# Fitting a nanobody to a VOC family protein

How can a binder cover oily, aromatic side chains without stranding the polar groups beside them? That is the problem posed by this site on a VOC family protein from Rhodospirillales, where tryptophans, leucines and isoleucines mingle with glutamines and charged residues. All structures and binding changes here are computed predictions, unconfirmed by measurement.

Target sequence: MALTQKVSTHLWFDDGAEEAARFYTSLLPNSRIESVLQFDRAKNLYGVVFILAGQEYRALNAGPMFKLNQAVSLWVKCDDQAEIDRIWDAILKNGGKEQACGWVQDKWGLCWQVIPTALEKMLGGPDEAARNRVLQAVWGMIKLDIAKLEDAYRGAAA

Starting nanobody: EVQLVESGGGLVQPGGSLTLSCAASGFDYDDYVDAWYRQAPGKKRELVAGIMSSGTTKYMDSVKGRFTISRDNAKNSVYLQMNSLRAEDTAVYYCARFPMDYRGLIPGPASWGQGTLVTVSS

Folding the sequences together gives this model.
Amino acid sequence: MALTQKVSTHLWFDDGAEEAARFYTSLLPNSRIESVLQFDRAKNLYGVVFILAGQEYRALNAGPMFKLNQAVSLWVKCDDQAEIDRIWDAILKNGGKEQACGWVQDKWGLCWQVIPTALEKMLGGPDEAARNRVLQAVWGMIKLDIAKLEDAYRGAAA
Amino acid sequence: EVQLVESGGGLVQPGGSLTLSCAASGFDYDDYVDAWYRQAPGKKRELVAGIMSSGTTKYMDSVKGRFTISRDNAKNSVYLQMNSLRAEDTAVYYCARFPMDYRGLIPGPASWGQGTLVTVSS
């Protein structure tokens, strides 16, 4: 079924665009590969249309002229620690690299922010001192730990 | 891209001292954190100390009073002075730099060095 979205995100890949799209769609609900379109088999030039968490994406497999980098990232709203751990560990197991502060980069160079929804609530509240403690806790973390963020919010010793 | 190169690791006896250095090159952020992390065998990488571009510092509890982070802006370098070293300080130490001007949410992505090994052994 074709999507009617007016805008979709297009990602340039050096190689492995279809493998990447299949990996991404395996991690998130409401995700699937829509189509693969071959442009030039001899040059391994092709495109992938996929749905990621209900939104349309396009990946182009077109060689190393452009590289994915930190300027674009996927913000993943995670409900609990098990979801954070699952996504984080899957990206690492698939050849990704840890960054810091909830950032992880996958093996194709796409950056992910694996973020608990609770963090946005903590940072959006009116208590400036609690917000500041949570922000300082975040920059001390690599993978985010909800229980420790909640402790920082409440004023427990960091 | 920011590139980070650590140096100063080595073998030292308990109670000894080491200074780790991290030379940064490439482009700079207006606001950022320089930090030292460490990873012992079989453990997760953990923050040791951080210093913001403003000079504000943070230390993990187990190193407070023993370690000092500092920065030399003229050399674009950050240092970790480690005193009163203990066996549990044995780890690969990594330098990182990440931007802090995140409009009220998460700091930006880190650049990492390759690491320098510190071994504290009697």

Numbering is sequential along each chain rather than by an antibody scheme. Each candidate edits the current lead, initially the starting nanobody.

## 1. L105V and G108Y

Q: What happens when L105V shortens one CDR3 side chain and G108Y adds a ring nearby?

A: The candidate is a poorer predicted binder. In the lead, Leu105 rests against target Trp75 and Leu123, while Gly108 grazes target Trp103. The candidate cannot be placed reliably, so its contacts are unknown.

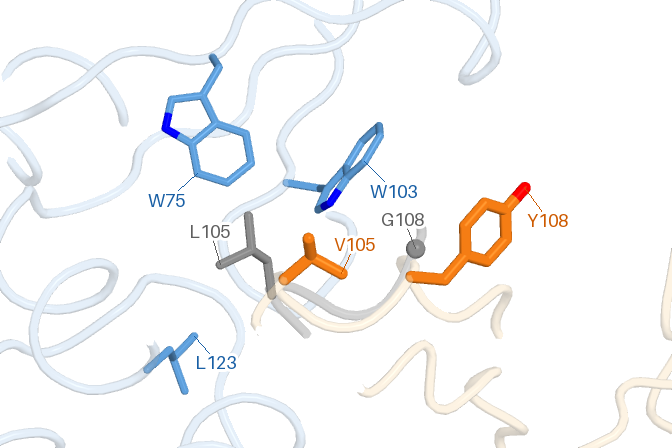
L105V and G108Y near target Trp75, Trp103 and Leu123, with old side chains gray, new ones orange and target residues blue. Only one of the repeated predictions is pictured each time, with dashes for its possible hydrogen bonds; the description keeps to bonds found in a majority of the models.

## 2. K58L and F98V

Q: How do K58L in CDR2 and F98V in CDR3 fare?

A: The modelled interface deteriorates, with no dependable pose. Binder Lys58 hydrogen-bonds to the target's Gln136 backbone, and both it and binder Phe98 touch target Trp139. Leucine's side chain cannot make that bond and valine has less reach than phenylalanine, so either edit could be responsible.

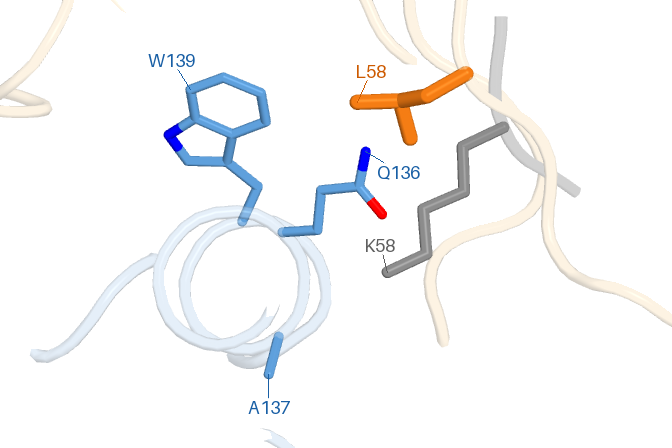
K58L beside target Gln136, Ala137 and Trp139.

## 3. M52D and K58Q

Q: What follows when CDR2 gains an acid through M52D and loses a positive charge through K58Q?

A: This candidate is predicted to bind far better and becomes the current lead. Binder Met52 has no steady partner, whereas Asp52 hydrogen-bonds to target Gln136 and meets target Trp139. Binder Gln58 keeps lysine's contacts.

Elsewhere, binder Met100 reaches target Trp139, though framework Tyr37 loses its bond to that residue's backbone. A closer fit around the tryptophan may explain the gain, which belongs to the edits jointly.

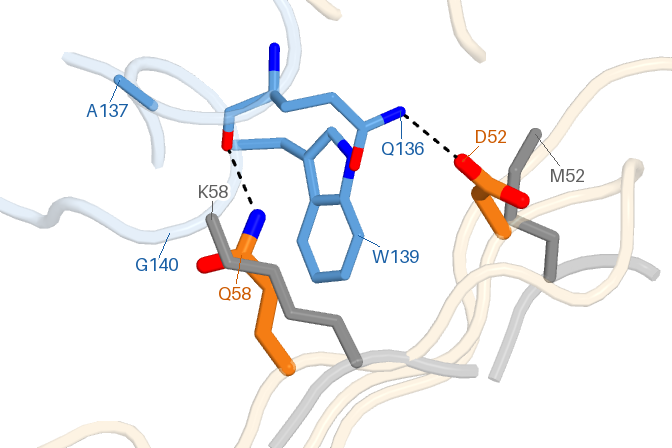
M52D and K58Q with target Gln136, Trp139 and Gly140.

## 4. G104I and I106Q

Q: How does CDR3 respond to added bulk from G104I and an amide from I106Q?

A: The result is a far poorer predicted binder, without a trustworthy pose. The lead's Ile106 sits against target Trp75, Ile115 and Leu119, a hydrophobic patch where glutamine would probably shed water without adequate hydrogen bonds in return. G104I may also contribute.

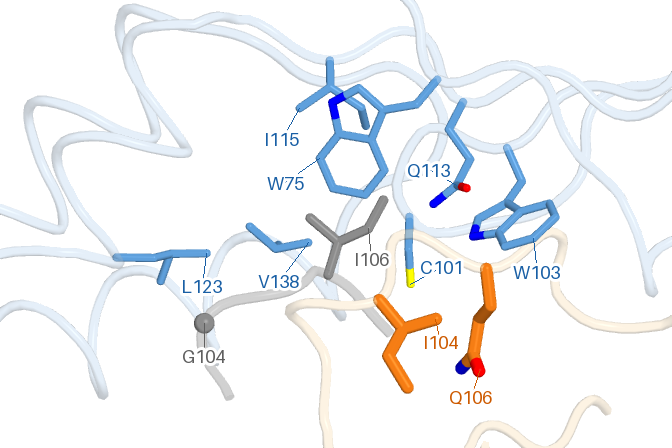
G104I and I106Q laid onto the earlier design's pose, near target Trp75, Ile115 and Leu123.

## 5. V33L and P109A

Q: What comes of enlarging a CDR1 residue with V33L and removing a CDR3 ring with P109A?

A: The modelled interface deteriorates sharply, and the candidate's placement is uncertain. In the lead, Val33 touches target Trp139, and Pro109 lies against target Gln70 and Trp103. Leucine might crowd the first spot, while alanine might loosen the loop at the second.

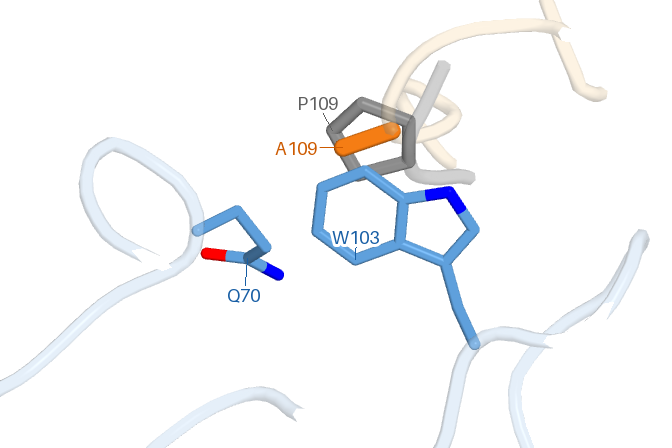
P109A beside target Gln70 and Trp103.

## 6. I51E and I106L

Q: What if I51E adds a charge to CDR2 while I106L moves a side-chain branch in CDR3?

A: The candidate is a better predicted binder and takes over as lead. Binder Leu106 keeps isoleucine's partners and adds target Leu123 and Val138, while position 51 remains peripheral. Binder Tyr102 settles against target Asn132, Leu135 and Gln136, although binder Asp52 loses its hydrogen bond. Broader CDR3 packing plausibly outweighs that loss, but neither edit is tested alone.

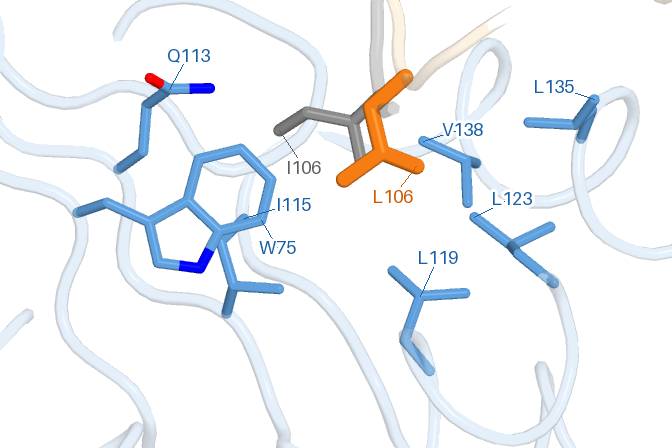
I106L among target Trp75, Ile115, Leu119, Leu123 and Val138.

## 7. D52S, F98W, M100G and P109L

Q: How does D52S in CDR2 combine with F98W, M100G and P109L in CDR3?

A: The combination is predicted to bind far worse. The lead's Asp52, Phe98 and Met100 all meet target Trp139, so shrinking two and enlarging the other probably disrupts its surroundings. Binder Pro109, against target Trp103, is replaced too. No reliable pose emerges to separate these effects.

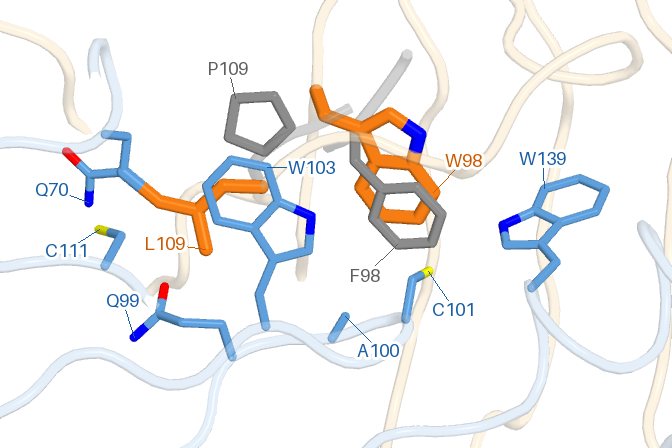
F98W and P109L near target Gln70, Cys101, Trp103 and Trp139.

## 8. V33L and F98V

Q: What results from pairing a larger CDR1 residue, V33L, with a smaller CDR3 residue, F98V?

A: This is a much poorer predicted binder. Binder Leu33 still touches target Trp139. However, where binder Phe98 spans target Ala100, Cys101 and Trp139, Val98 only brushes the cysteine. Binder Gln58 also loses its packing against the tryptophan. The missing ring likely leaves a gap that leucine does not fill.

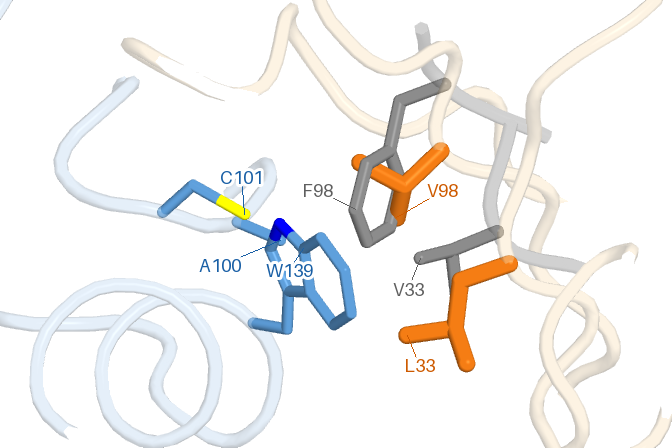
V33L and F98V with target Ala100, Cys101 and Trp139.

## 9. G50S and Y102L

Q: What happens when G50S adds a hydroxyl to CDR2 and Y102L removes a phenol from CDR3?

A: The modelled interface deteriorates greatly, leaving no convincing pose. The lead's Tyr102 lies along the target helix at Asn132, Leu135 and Gln136 and hydrogen-bonds to target Trp139. Leucine offers neither its flat ring nor its hydroxyl, a likely cost. Serine at binder position 50 might also crowd that tryptophan.

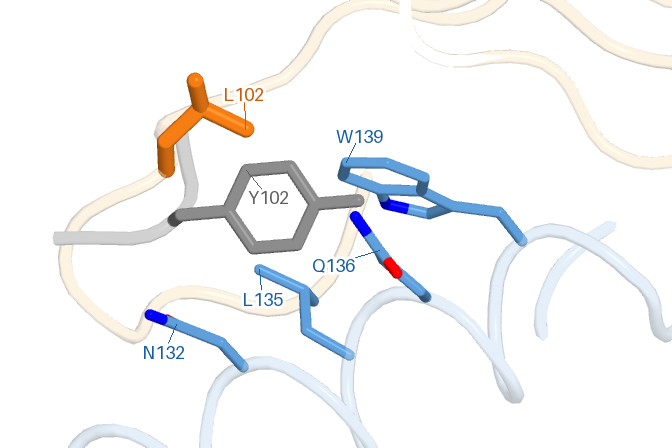
Y102L beside target Asn132, Leu135, Gln136 and Trp139.

## 10. F98N, G104A, L106Q and G108S

Q: How does a more polar CDR3, carrying F98N, G104A, L106Q and G108S, perform?

A: It is predicted to bind far worse. Binder Asn98 holds no steady contact, and binder Gln106 leaves the hydrophobic patch around target Trp75. The nanobody shifts, and its framework Tyr37 and Arg45 lose target Ile142. New contacts, including binder Ala104 against target Leu135 and Val138, apparently cannot replace the lost nonpolar anchors.

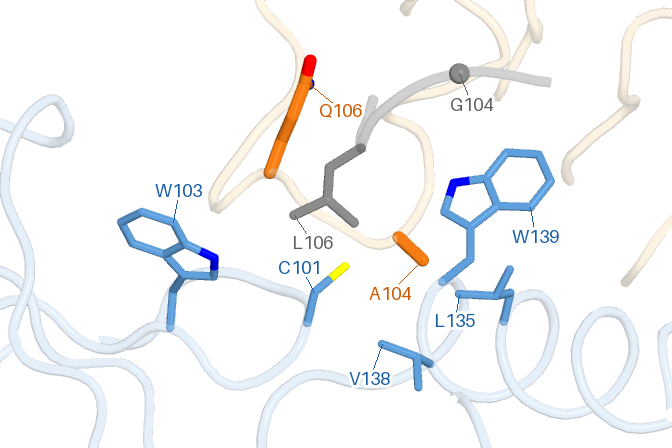
L106Q and G104A near target Trp103, Leu135 and Val138, with the old binder laid onto the new pose.

## 11. E51I, G104L, L105G and L106I

Q: What if E51I and L106I restore two isoleucines, while G104L and L105G move a CDR3 leucine back one place?

A: The modelled interface improves, making this the current lead. Binder Ile106 keeps the hydrophobic patch apart from target Val138, and binder Pro107 regains target Trp139. Binder Leu104 and Gly105 only skim the target near Arg131.

These two residues are the only differences from candidate 3, so the advance over that design belongs to the pair. Their sparse contacts do not explain it, though a change in loop shape might.

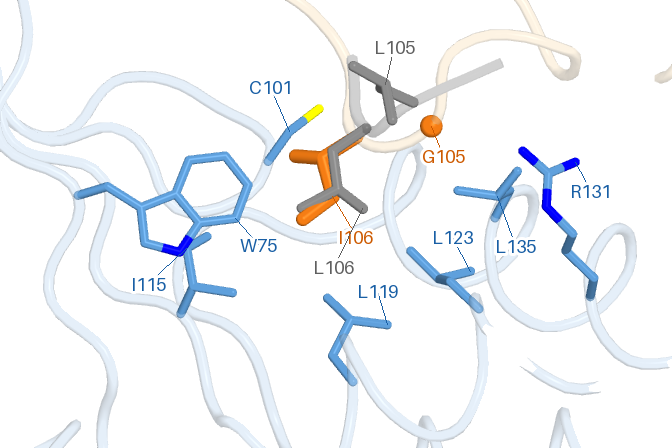
L106I and L105G near target Trp75, Ile115, Leu123, Arg131 and Leu135.

## 12. Q58K, M100F, Y102L and P109F

Q: What is the effect of Q58K in CDR2 alongside M100F, Y102L and P109F in CDR3?

A: The candidate is a far poorer predicted binder. Binder Lys58 and Phe100 preserve their predecessors' contacts. Binder Leu102, however, keeps only target Leu135, losing hydrogen bonds to target Arg131 and Trp139. Binder Phe109 trades target Gln70 and Trp103 for Gln99. This points to positions 102 and 109 without isolating either.

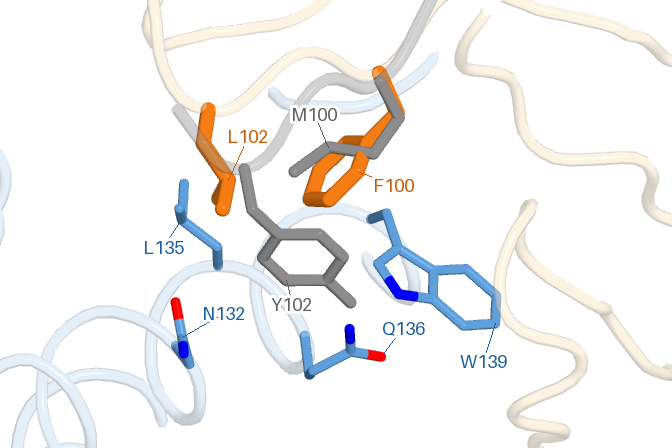
Y102L and M100F with target Asn132, Leu135, Gln136 and Trp139.

## 13. D52E and G108N

Q: How do a longer CDR2 acid, D52E, and a new CDR3 amide, G108N, fare?

A: The design is predicted to bind much worse, and its pose is unresolved. In the lead, Asp52 lies against target Trp139 and Gly108 just reaches target Trp103. Glutamate may be too long, or the loop may depend on glycine's small size and backbone freedom.

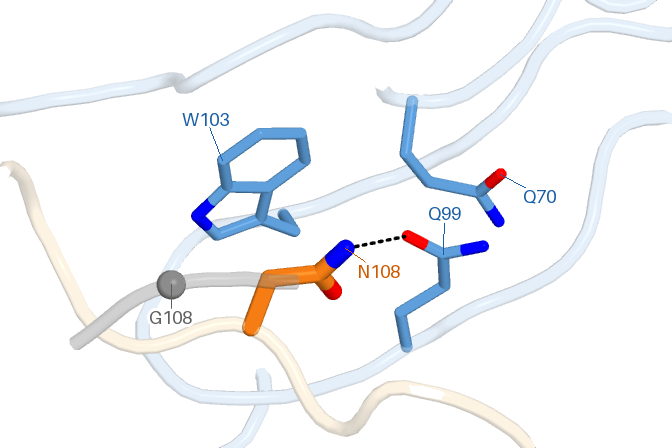
G108N near target Gln70, Gln99 and Trp103.

## 14. V33I and T56N

Q: What do two conservative edits, V33I in CDR1 and T56N in CDR2, bring?

A: The modelled interface deteriorates severely. Local contacts offer little explanation: binder Ile33 still meets target Trp139, and position 56 stays marginal. Elsewhere, binder Tyr102 loses its hydrogen bond to that tryptophan, and binder Ile106 loses target Leu123. Extra bulk at position 33 may nudge the surrounding fit.

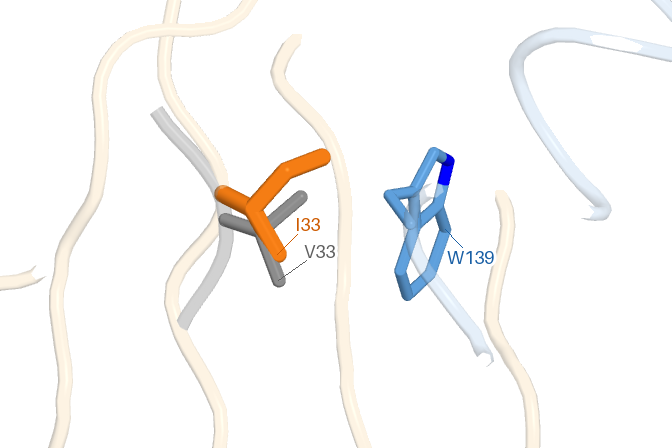
V33I beside target Trp139.

## 15. T57M and P107I

Q: What follows from T57M in CDR2 together with P107I in CDR3?

A: Predicted binding is essentially unchanged, so the lead stays. Binder Met57 finds no steady partner. Binder Ile107 keeps target Cys101 and Val138 and adds Leu135, but loses target Trp139 and proline's backbone bond to target Trp103. Neighbouring Ile106 also loses much of its packing. New hydrogen bonds, from binder Arg45 to target Glu98 and binder Asp52 to target Trp139, may compensate.

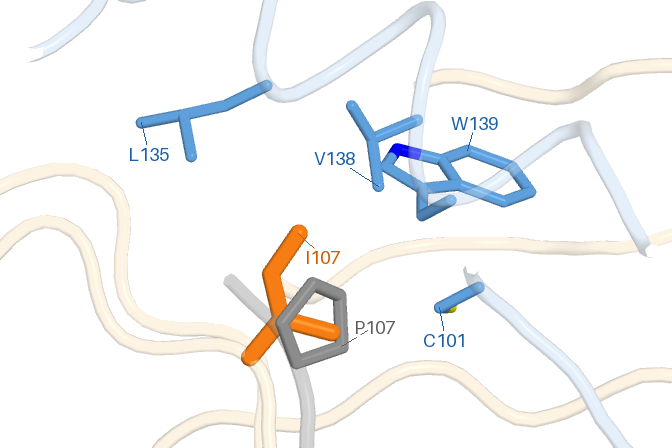
P107I among target Cys101, Leu135, Val138 and Trp139.

## What this target wants from a binder

Candidate 11 ranks highest overall. It differs from the start by M52D, K58Q, G104L and L105G and is predicted to bind far better, with a confidently modelled interface.

Final sequence: EVQLVESGGGLVQPGGSLTLSCAASGFDYDDYVDAWYRQAPGKKRELVAGIDSSGTTQYMDSVKGRFTISRDNAKNSVYLQMNSLRAEDTAVYYCARFPMDYRLGIPGPASWGQGTLVTVSS

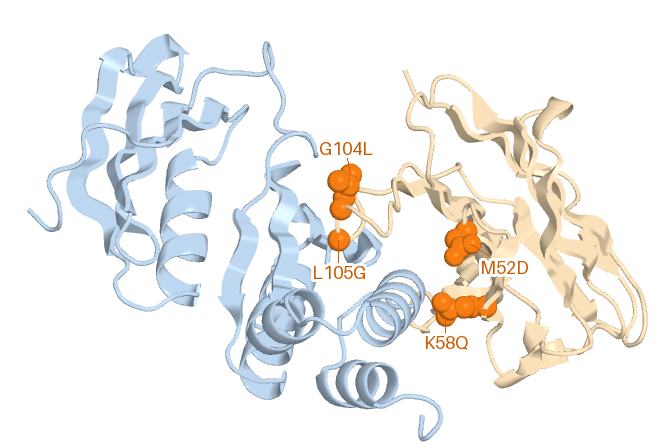
The final complex, with the target pale blue, the binder pale orange and side chains that differ from the start as orange spheres.

The predictions favor a closely fitted cradle for target Trp139. The binder supplies a compact Val33, a short acidic Asp52, an aromatic Phe98 and a nonpolar Met100, plus a neutral Gln58 that bonds to the target's Gln136 backbone. Binder Tyr102 adds a ring along the target helix and a hydrogen bond to the tryptophan.

They also favor isoleucine or leucine at binder position 106, facing target Trp75, Ile115, Leu119 and Leu123, with Leu104 and Gly105 preceding it in the loop. Binder Pro107 and Pro109 engage target Trp103, though isoleucine at 107 is tolerated alongside T57M. Framework Tyr37 and Arg45 cover target Ile142, and framework Trp112 bonds to target Gln99.

The predictions argue against glutamine at binder position 106, extra bulk at 33, and replacing Phe98, Tyr102, Gly108 or Pro109. Every candidate combines edits, so these preferences are inferences from recurring patterns.